Fitting a nanobody to a death-on-curing protein

The site on this death-on-curing protein from Actinomycetes posed a problem of mixed chemistry. Its helices and loops placed aspartates and glutamates beside an arginine and a small nonpolar patch. A binder covering such a surface has to repay the cost of stripping water from charged groups while also fitting the hydrocarbon between them.

The target sequence was: MTEYLDRDDVLVAGAAGVGVEFRVADYGLLDAAVARPQATAFGVDAYPDLFTKAAALLQFLVRNHALVDGNKRTAWAAAWTFLYLNGVELDPDVDVDDAENFINSVVTEGDSQLSELAPELRAFSSE

The starting nanobody was: EVQLVESGGGVVQPGGSLRLSCVASRIDIRRRSIAWYRQTPGNQRDWLATITNPDYIYYADSVKGRFTVSRDNAKNTVYLQMNSLRPEDTALYYCRDIRKNYWGQGTLVTVSS

Predicted structure:
């Protein structure tokens, strides 16, 4: 059974990653991001795979500026908190520059981009 | 040094099939996530499919149902089986080791009458 983050979980993850400059700009957008992994279509999960769910959360947070600053860092932290809650660990040897380059490359449009992002996010895992 | 070498490109008629190969050297393909991309002149590379470790496979909507990825660990090779080919599938096809961002040289596929 998939464990999901709530608003407070994302705020905690974001505050830990961003630090003293962490401020929410739009709680409506934040709540929309929080809900994204649980999205359904016709009674079934829109994103059935864990990494696709994590990619959906990450992409929304990067694109939609729910925070005043630190949207990218919060997106990364929230995605990996979600994955960790579901038994997936980040590779402890991940290169910070590789993670930053990945986050910077996240595109603004298209559901087909989640199918590409999911395996890229998975590539940072320890499995 | 690590190399990825694509092969199997060629000229086929619409509706035809091709199998592309991505042969790796100096890395163990069993533990790598390998993606296939294609590129037409003047355009960015389009992602097609990724096979991850251990063997989860993701496809772009544009090729789902027509293209299949598989891995042959004994030959250190990843395959892209392309069926029901269309003129718009004409492109230079690349494989990529996602973790290290290594790319092959590409193999040309031309679909025309």
């Amino acid at each position: 059974m998939t464990e999901y983050l709530d608003r407070d979980d994302v705020l905690v993850a974001g505050a830990a990653g961003v630090g003293v400059e962490f401020r929410v700009a739009d709680y409506g957008l934040l709540d929309a991001a929080v809900a994204r992994p649980q999205a359904t279509a016709f009674g079934v999960d829109a994103y059935p795979d864990l990494f696709t769910k994590a990619a959906a959360l990450l992409q929304f947070l990067v694109r939609n500026h729910a925070l005043v600053d630190g949207n990218k860092r919060t997106a990364w932290a929230a995605a990996w908190t979600f994955l960790y809650l579901n038994g997936v660990e980040l590779d402890p040897d991940v290169d910070v520059d590789d993670a930053e380059n990945f986050i910077n490359s996240v595109v603004t449009e298209g559901d087909s981009q989640l199918s590409e992002l999911a395996p890229e996010l998975r590539a940072f895992s320890s499995e | 040094e690590v190399q990825l070498v694509e092969s199997g490109g060629g000229v086929v008629q619409p509706g035809g099939s091709l199998r592309l190969s991505c042969v790796a050297s100096r890395i163990d393909i069993r533990r790598r996530s390998i993606a296939w991309y294609r590129q037409t002149p003047g355009n960015q590379r389009d992602w097609l499919a990724t096979i991850t470790n251990p063997d989860y496979i993701y496809y772009a909507d544009s090729v789902k149902g027509r293209f299949t990825v598989s891995r042959d660990n004994a030959k250190n090779t990843v395959y892209l089986q392309m069926n029901s080919l269309r003129p718009e599938d004409t492109a230079l096809y690349y494989c990529r080791d996602i973790r290290k961002n290594y790319w092959g040289q590409g193999t040309l596929v031309t679909v025309s009458s």

All structures and changes in binding described here were computed, and none was checked by measurement. Residues are numbered sequentially along each chain, not by an antibody scheme.

In the starting model, the binder's framework residues Tyr37 and Trp47 met target Glu116, with Trp47 also touching Ser115. The binder's second binding loop, CDR2, lay over target Pro119 and Arg122, while CDR3 reached target Asp91 and Glu120. Each design was made by changing the running best, initially this starting nanobody.

1. The first design had leucine in place of Tyr56, a CDR2 residue that rested against target Arg122. Computationally, it bound unfavorably compared with the running best and was set aside. No reliable binding arrangement emerged, so the cause was uncertain, although a flat ring may suit arginine's planar end better than a branched chain does.

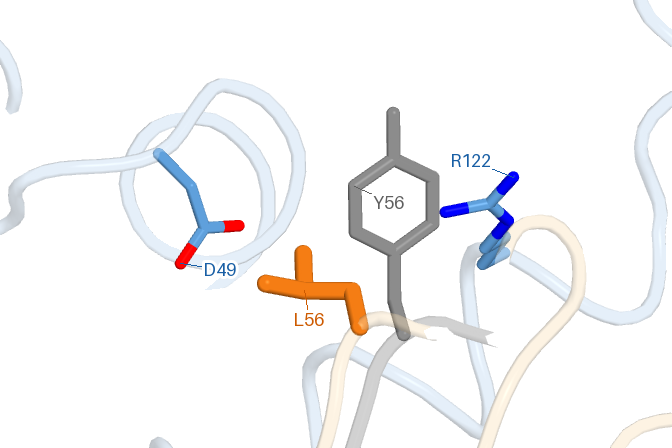
Leucine in place of Tyr56 is shown near target Asp49 and Arg122, with the old side chain gray, the new one orange and target residues blue. Here and below, any dashes link polar atoms that lie close in one sampled model; the discussion ignores those that don't recur across predictions.

2. Leucine was tried in place of Arg31, a CDR1 residue with no lasting target contact. The complex was predicted to form about as readily as before, and arginine was retained. Leucine also made no lasting contact, suggesting that this position lay outside the interface.

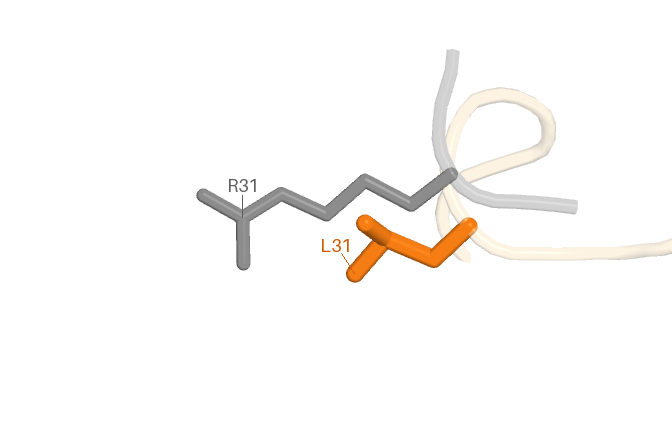
Leucine in place of Arg31 is shown, with no target residue near enough to draw.

3. Lysine was put in place of Arg99, which formed a salt bridge from CDR3 to target Asp91. Predicted binding was essentially flat, and the change was not kept. Lysine preserved the bridge and touched target Ala123, so either positive side chain apparently served here.

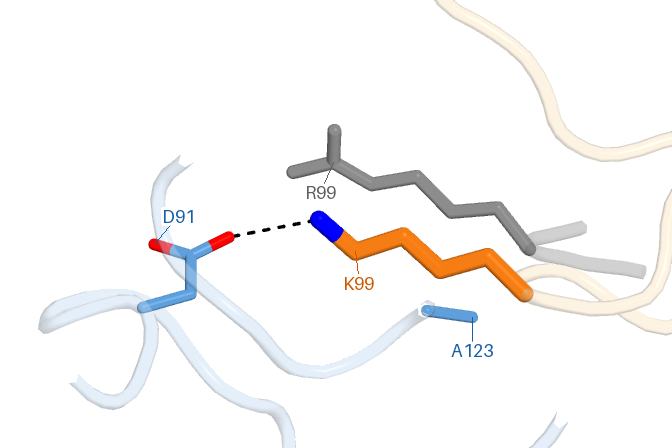
Lysine in place of Arg99 is shown with target Asp91 and Ala123.

4. This design had histidine in place of Asn53, a CDR2 residue that only grazed target Arg122 and Glu127. Introducing it raised the predicted affinity, and the design became the running best. Histidine settled against target Glu127, its larger ring probably bridging a gap. Elsewhere, binder Arg99 gained packing against target Asp91 and Phe124, and binder Lys100 gained a salt bridge to target Asp95, although binder Tyr58 lost its hydrogen bond to target Asp49. Part of the benefit may therefore have been indirect.

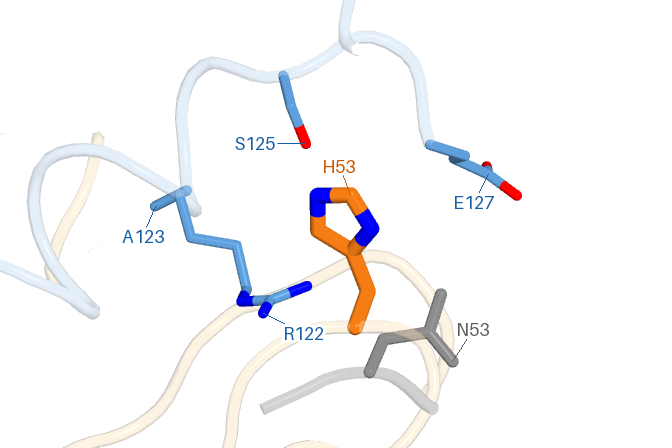
Histidine in place of Asn53 is shown with target Arg122, Ala123, Ser125 and Glu127.

5. Threonine in place of Arg31, which had no steady partner, was combined with aspartate in place of Tyr56, which lay against target Arg122. Binding was predicted to weaken, and neither change was kept. Thr31 stayed clear of the target, while Asp56 touched Arg122 and formed a salt bridge with it. However, binder Tyr58 lost its hydrogen bond to that arginine, and binder Lys100 lost its contacts with target Asp95 and Asp98. The new charge pair apparently did not repay these losses.

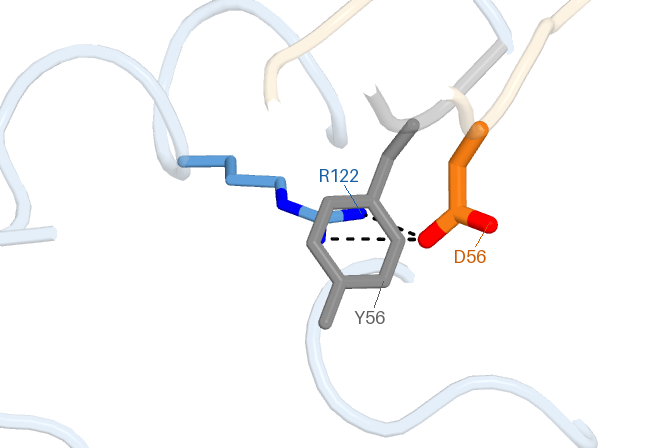
Aspartate in place of Tyr56 is shown with target Arg122.

6. Isoleucine was placed at two positions, in place of Ser33 in CDR1 and of Arg99. The serine had touched target Ala123. The arginine had paired with target Asp91, hydrogen-bonded to the Ala123 backbone, and packed against both residues and Phe124. Computationally, this binder compared very unfavorably with the running best and was dropped. It had no dependable placement on the target. Crowding at position 33 and lost charge at 99 were both plausible causes.

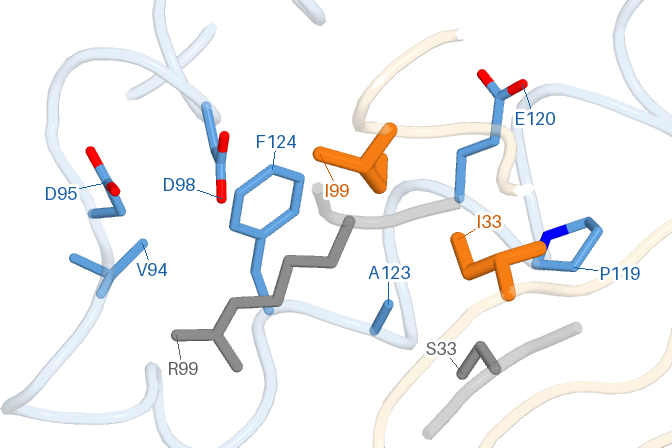
Isoleucines in place of Ser33 and Arg99 are shown with target residues including Asp95, Pro119, Ala123 and Phe124.

7. Glutamine in place of Tyr56 accompanied methionine in place of Arg99. The tyrosine had contacted target Arg122, and the arginine target Asp91, Ala123 and Phe124. The complex was predicted to form far less readily, so the running best stood. The bound structure was unresolved. Methionine is long but cannot form a salt bridge, which may have mattered alongside the loss of the tyrosine ring.

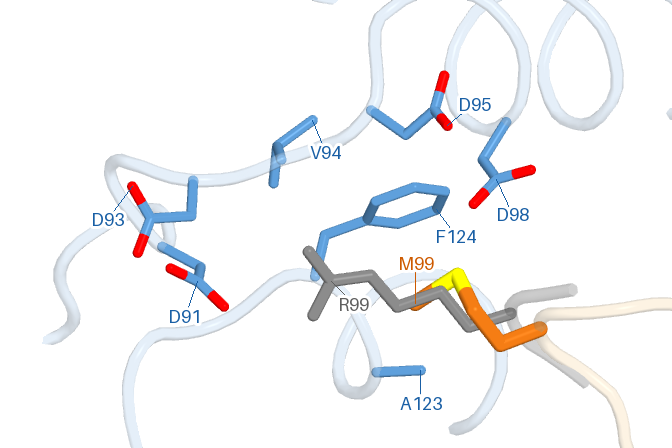
Methionine in place of Arg99 is shown with target residues including Asp91, Ala123 and Phe124.

8. Leucine in place of Ser33, which touched target Ala123, was tested alone. Predicted binding was sharply down, and serine stayed. No trustworthy contacts could be assigned, but this single change implicated position 33 directly. There was probably too little room for leucine, however well it might match alanine chemically.

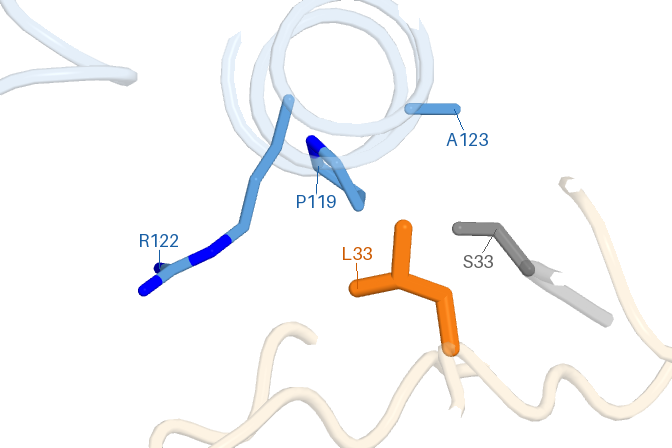
Leucine in place of Ser33 is shown with target Pro119, Arg122 and Ala123.

9. This design had arginine in place of Tyr56, the neighbor of target Arg122, and leucine in place of Arg99, the partner of target Asp91, Ala123 and Phe124. Introducing them greatly lowered the predicted affinity, and both were discarded. The model found no convincing complex. Repulsion between arginines at one position and a missing salt bridge at the other could each have contributed.

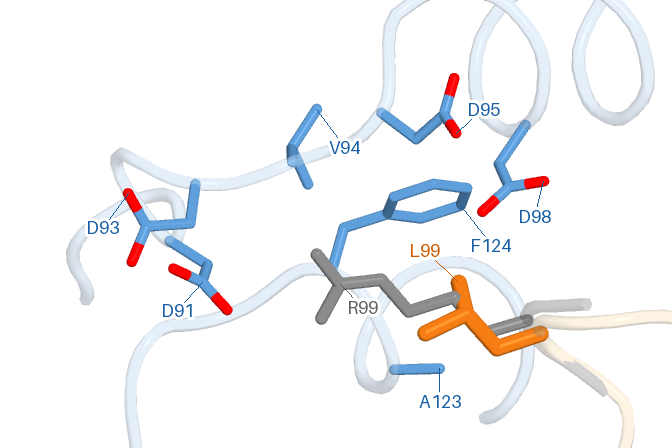
Leucine in place of Arg99 is shown with target residues including Asp91, Asp95 and Phe124.

10. Glycine in place of Pro54, a CDR2 residue without steady target contact, was paired with valine in place of Ile98, a CDR3 residue lying against target Glu120. Binding was predicted to improve greatly, and this design became the running best. Gly54 made no lasting contact, and Val98 still met Glu120. The gains appeared elsewhere: binder His53 hydrogen-bonded to the backbone of target Arg122 and packed against Ala123, while binder Tyr58 recovered its bond to target Asp49. Glycine may have freed the loop, or the smaller valine may have allowed a closer approach, but neither change was tested alone.

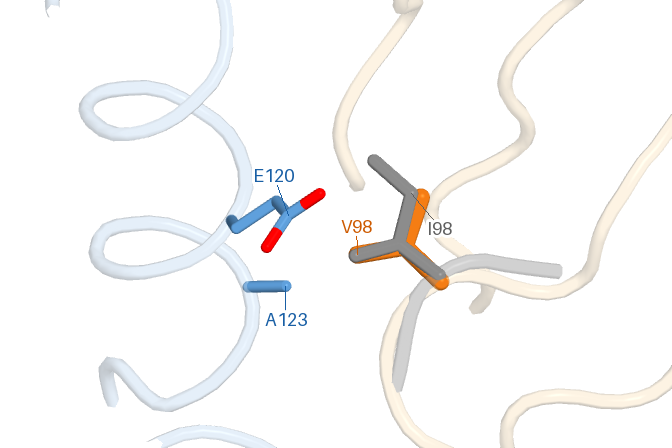
Valine in place of Ile98 is shown with target Glu120 and Ala123.

11. Arginine in place of Tyr56, beside target Arg122, came with methionine in place of Arg96, which formed a salt bridge from CDR3 to target Glu120. Computationally, the design bound far less favorably than the running best and was rejected. Its position on the target was uncertain. It probably suffered from bringing like charges together, removing an attractive pair, or both.

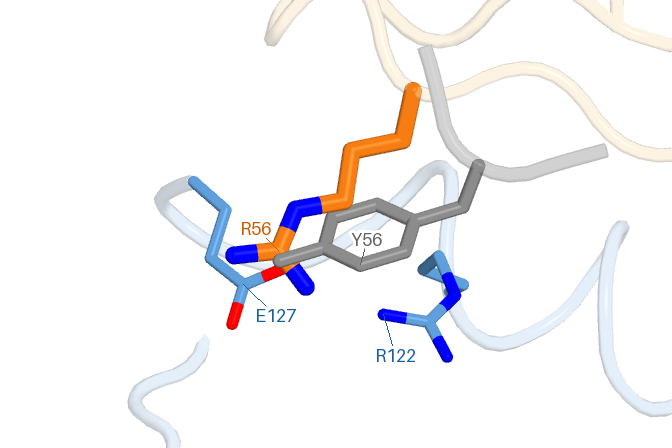
Arginine in place of Tyr56 is shown with target Arg122 and Glu127.

12. Proline in place of Thr52, which touched target Pro119 and Arg122 from CDR2, was combined with lysine in place of Arg96, the partner of target Glu120. The complex was predicted to form much less readily, and neither change was kept. Pro52 retained only the Arg122 contact, and Lys96 scarcely reached Glu120. Binder His53 lost its hydrogen bond to target Arg122, and binder Tyr56 its packing there. Proline may have distorted the loop, and lysine may have been too short despite its charge.

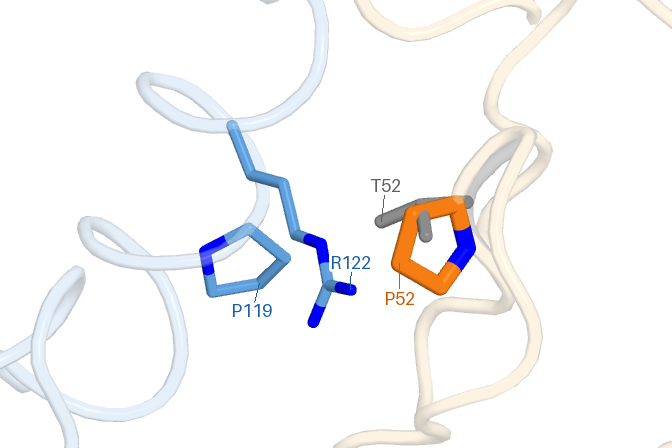
Proline in place of Thr52 is shown with target Pro119 and Arg122.

13. Arginine in place of Tyr58 in CDR2 accompanied aspartate in place of Arg96. The tyrosine had hydrogen-bonded to target Asp49 and Arg122 and covered Ala118 and Pro119, while Arg96 had paired with target Glu120. Predicted binding was far down, and the running best stood. No reliable complex emerged. Aspartate would likely repel Glu120, but losing the tyrosine could also have been costly.

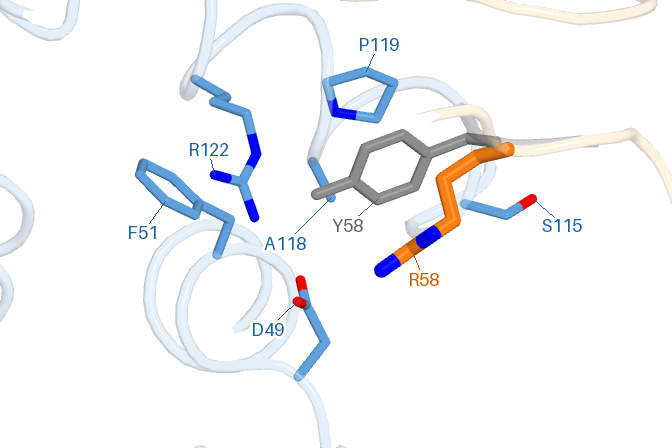
Arginine in place of Tyr58 is overlaid on the earlier design's pose, near target Asp49, Ala118, Pro119 and Arg122.

14. This design had glutamate in place of Thr50, a CDR2 contact of target Pro119, and leucine in place of His53. The histidine had bonded to the target backbone at Arg122 and Ser125 and touched Ala123 and Glu127. Introducing the pair lowered the predicted affinity steeply, and both were dropped. The new contacts could not be established. A charge against proline could be costly to bury, and leucine's side chain cannot form hydrogen bonds, so either might have been responsible.

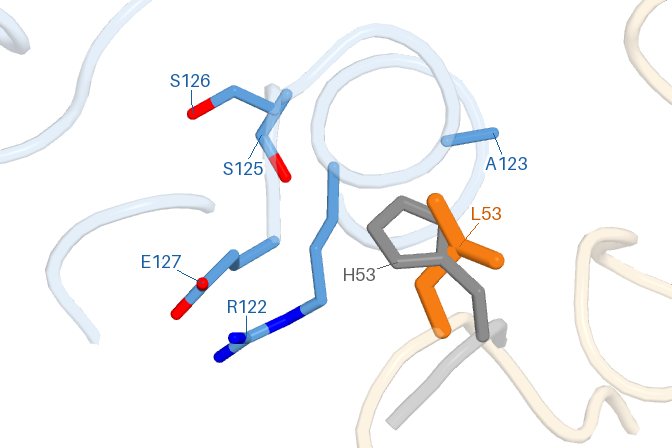
Leucine in place of His53 is overlaid on the earlier design's pose, near target Arg122, Ala123, Ser125 and Glu127.

15. Phenylalanine was put in place of Tyr58, which bonded to target Asp49 and Arg122 and lay over Ala118 and Pro119. Binding was predicted to weaken, so tyrosine remained. The new ring touched target Pro119 and Arg122 but made no hydrogen bonds. Packing was also lost between binder Thr52 and target Pro119, and between binder Arg99 and target Asp91. Since only the hydroxyl had been removed, its bonds probably helped seat the interface.

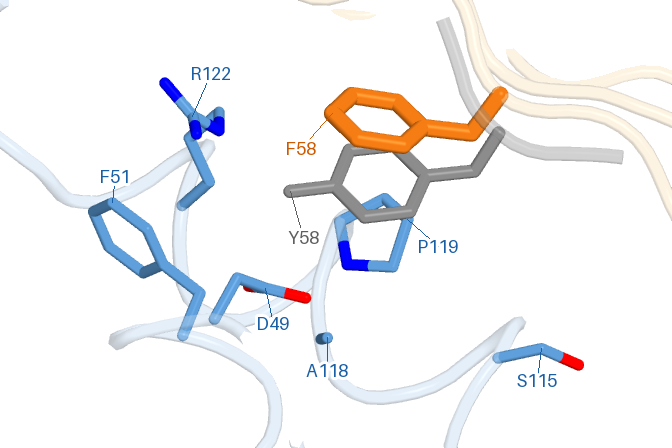
Phenylalanine in place of Tyr58 is shown with target residues including Asp49, Pro119 and Arg122.

16. Tryptophan was tried in place of Ser33, next to target Ala123. Computationally, this binder compared very unfavorably with the running best and was not kept. It adopted no dependable arrangement. As with leucine, excess bulk was the likely cause.

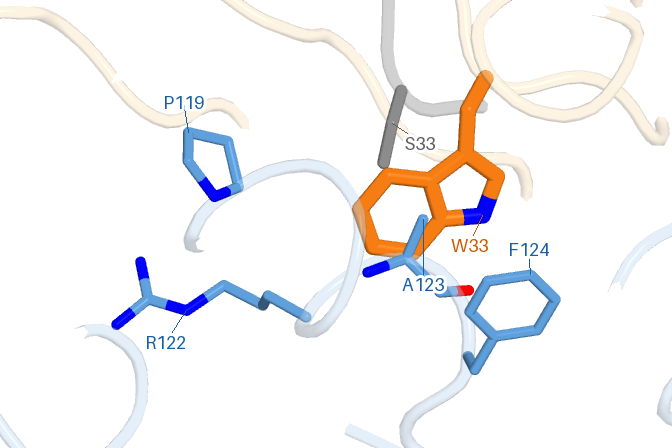
Tryptophan in place of Ser33 is shown with target Pro119, Arg122, Ala123 and Phe124.

17. Phenylalanine in place of Ser33, beside target Ala123, was paired with threonine in place of Tyr56, beside target Arg122. The complex was predicted to form far less readily, and both were discarded. Phe33 reached target Pro119, Arg122 and Ala123, while Thr56 only brushed Arg122. Binder Thr52 lost its packing, and binder His53 its bond to the Arg122 backbone. The ring may have gained contacts by displacing CDR2, although the threonine's share could not be separated.

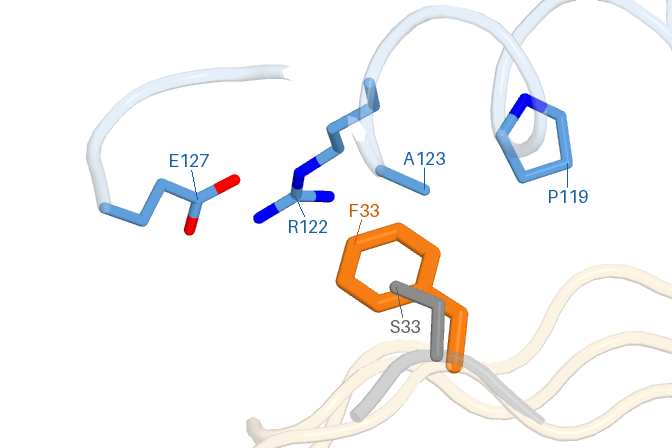
Phenylalanine in place of Ser33 is shown with target Pro119, Arg122, Ala123 and Glu127.

18. Tryptophan in place of Tyr56, which met target Arg122, came with tyrosine in place of Arg99, which engaged target Asp91, Phe124 and the Ala123 backbone. Introducing them greatly lowered the predicted affinity, leaving the running best unchanged. No credible bound structure emerged. Position 56 remained aromatic, which cast suspicion on the lost charge at 99, but the larger ring might also have fitted poorly.

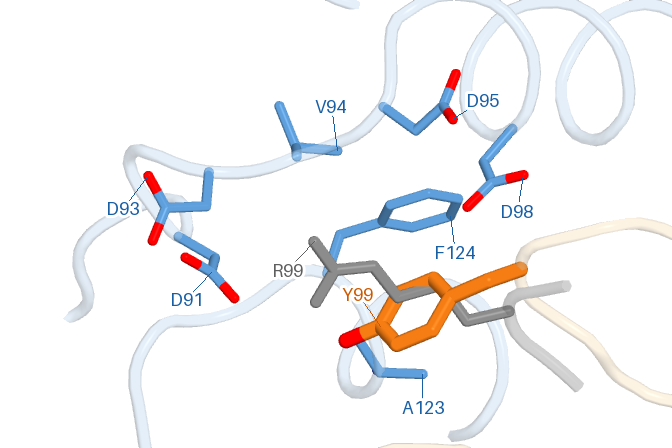
Tyrosine in place of Arg99 is shown with target residues including Asp91, Ala123 and Phe124.

19. Methionine was put in place of Tyr58, the partner of target Asp49, Ala118, Pro119 and Arg122. Binding was predicted to weaken, and tyrosine was retained. Methionine touched only target Pro119. Together with the phenylalanine result, this suggested that nonpolar packing could not replace tyrosine's hydrogen bonds.

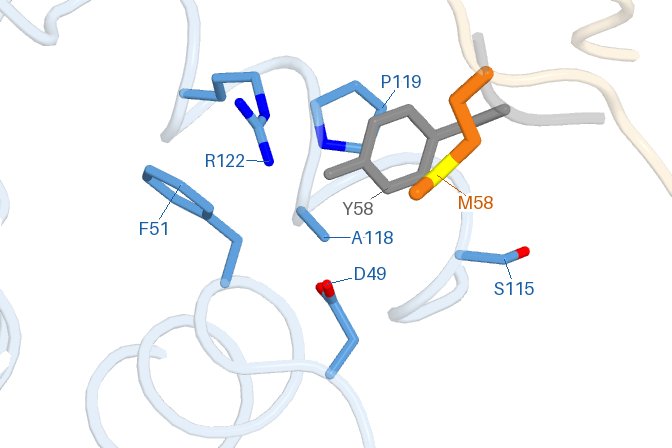
Methionine in place of Tyr58 is shown with target residues including Asp49, Ala118, Pro119 and Arg122.

The overall best was design 10, with histidine in place of Asn53, glycine in place of Pro54 and valine in place of Ile98. It was predicted to bind far better than the starting nanobody, and its interface was modelled with confidence.

Its sequence was: EVQLVESGGGVVQPGGSLRLSCVASRIDIRRRSIAWYRQTPGNQRDWLATITHGDYIYYADSVKGRFTVSRDNAKNTVYLQMNSLRPEDTALYYCRDVRKNYWGQGTLVTVSS

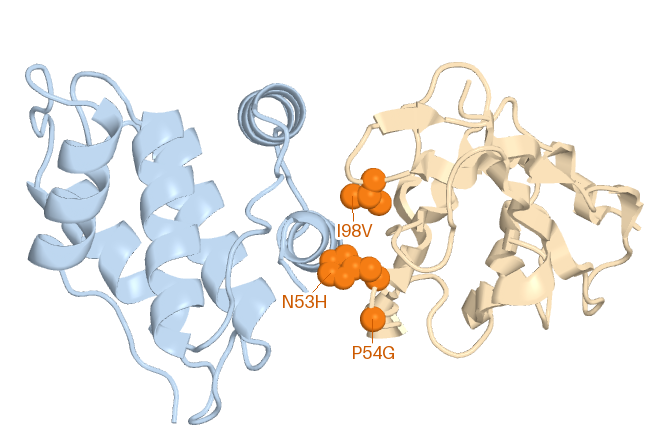
The whole final complex is shown with the target pale blue, the binder pale orange and the side chains that differ from the start as orange spheres.

The predictions favored a positively charged CDR3 facing the target's acids: binder Arg96 against Glu120, Arg99 against Asp91, and Lys100 against Asp95 and Asp98. Lysine served about as well at position 99 but scarcely reached its partner from position 96. Every design lacking the positive charge at either position fared much worse, although each also carried another change.

Around target Pro119, Arg122 and Ala123, the predictions favored a close fit supported by hydrogen bonds. On the binder this meant a small serine at 33, compact threonines at 50 and 52, a histidine at 53 that reached the target backbone, and tyrosines at 56 for packing and at 58 for both ring and hydroxyl. Gly54 and Val98 were favored as a pair, while the framework contacts from Tyr37 and Trp47 persisted untested. The changes to avoid, according to the predictions, were adding bulk at 33, giving up the tyrosine at 56 or 58, and removing positive charge from CDR3.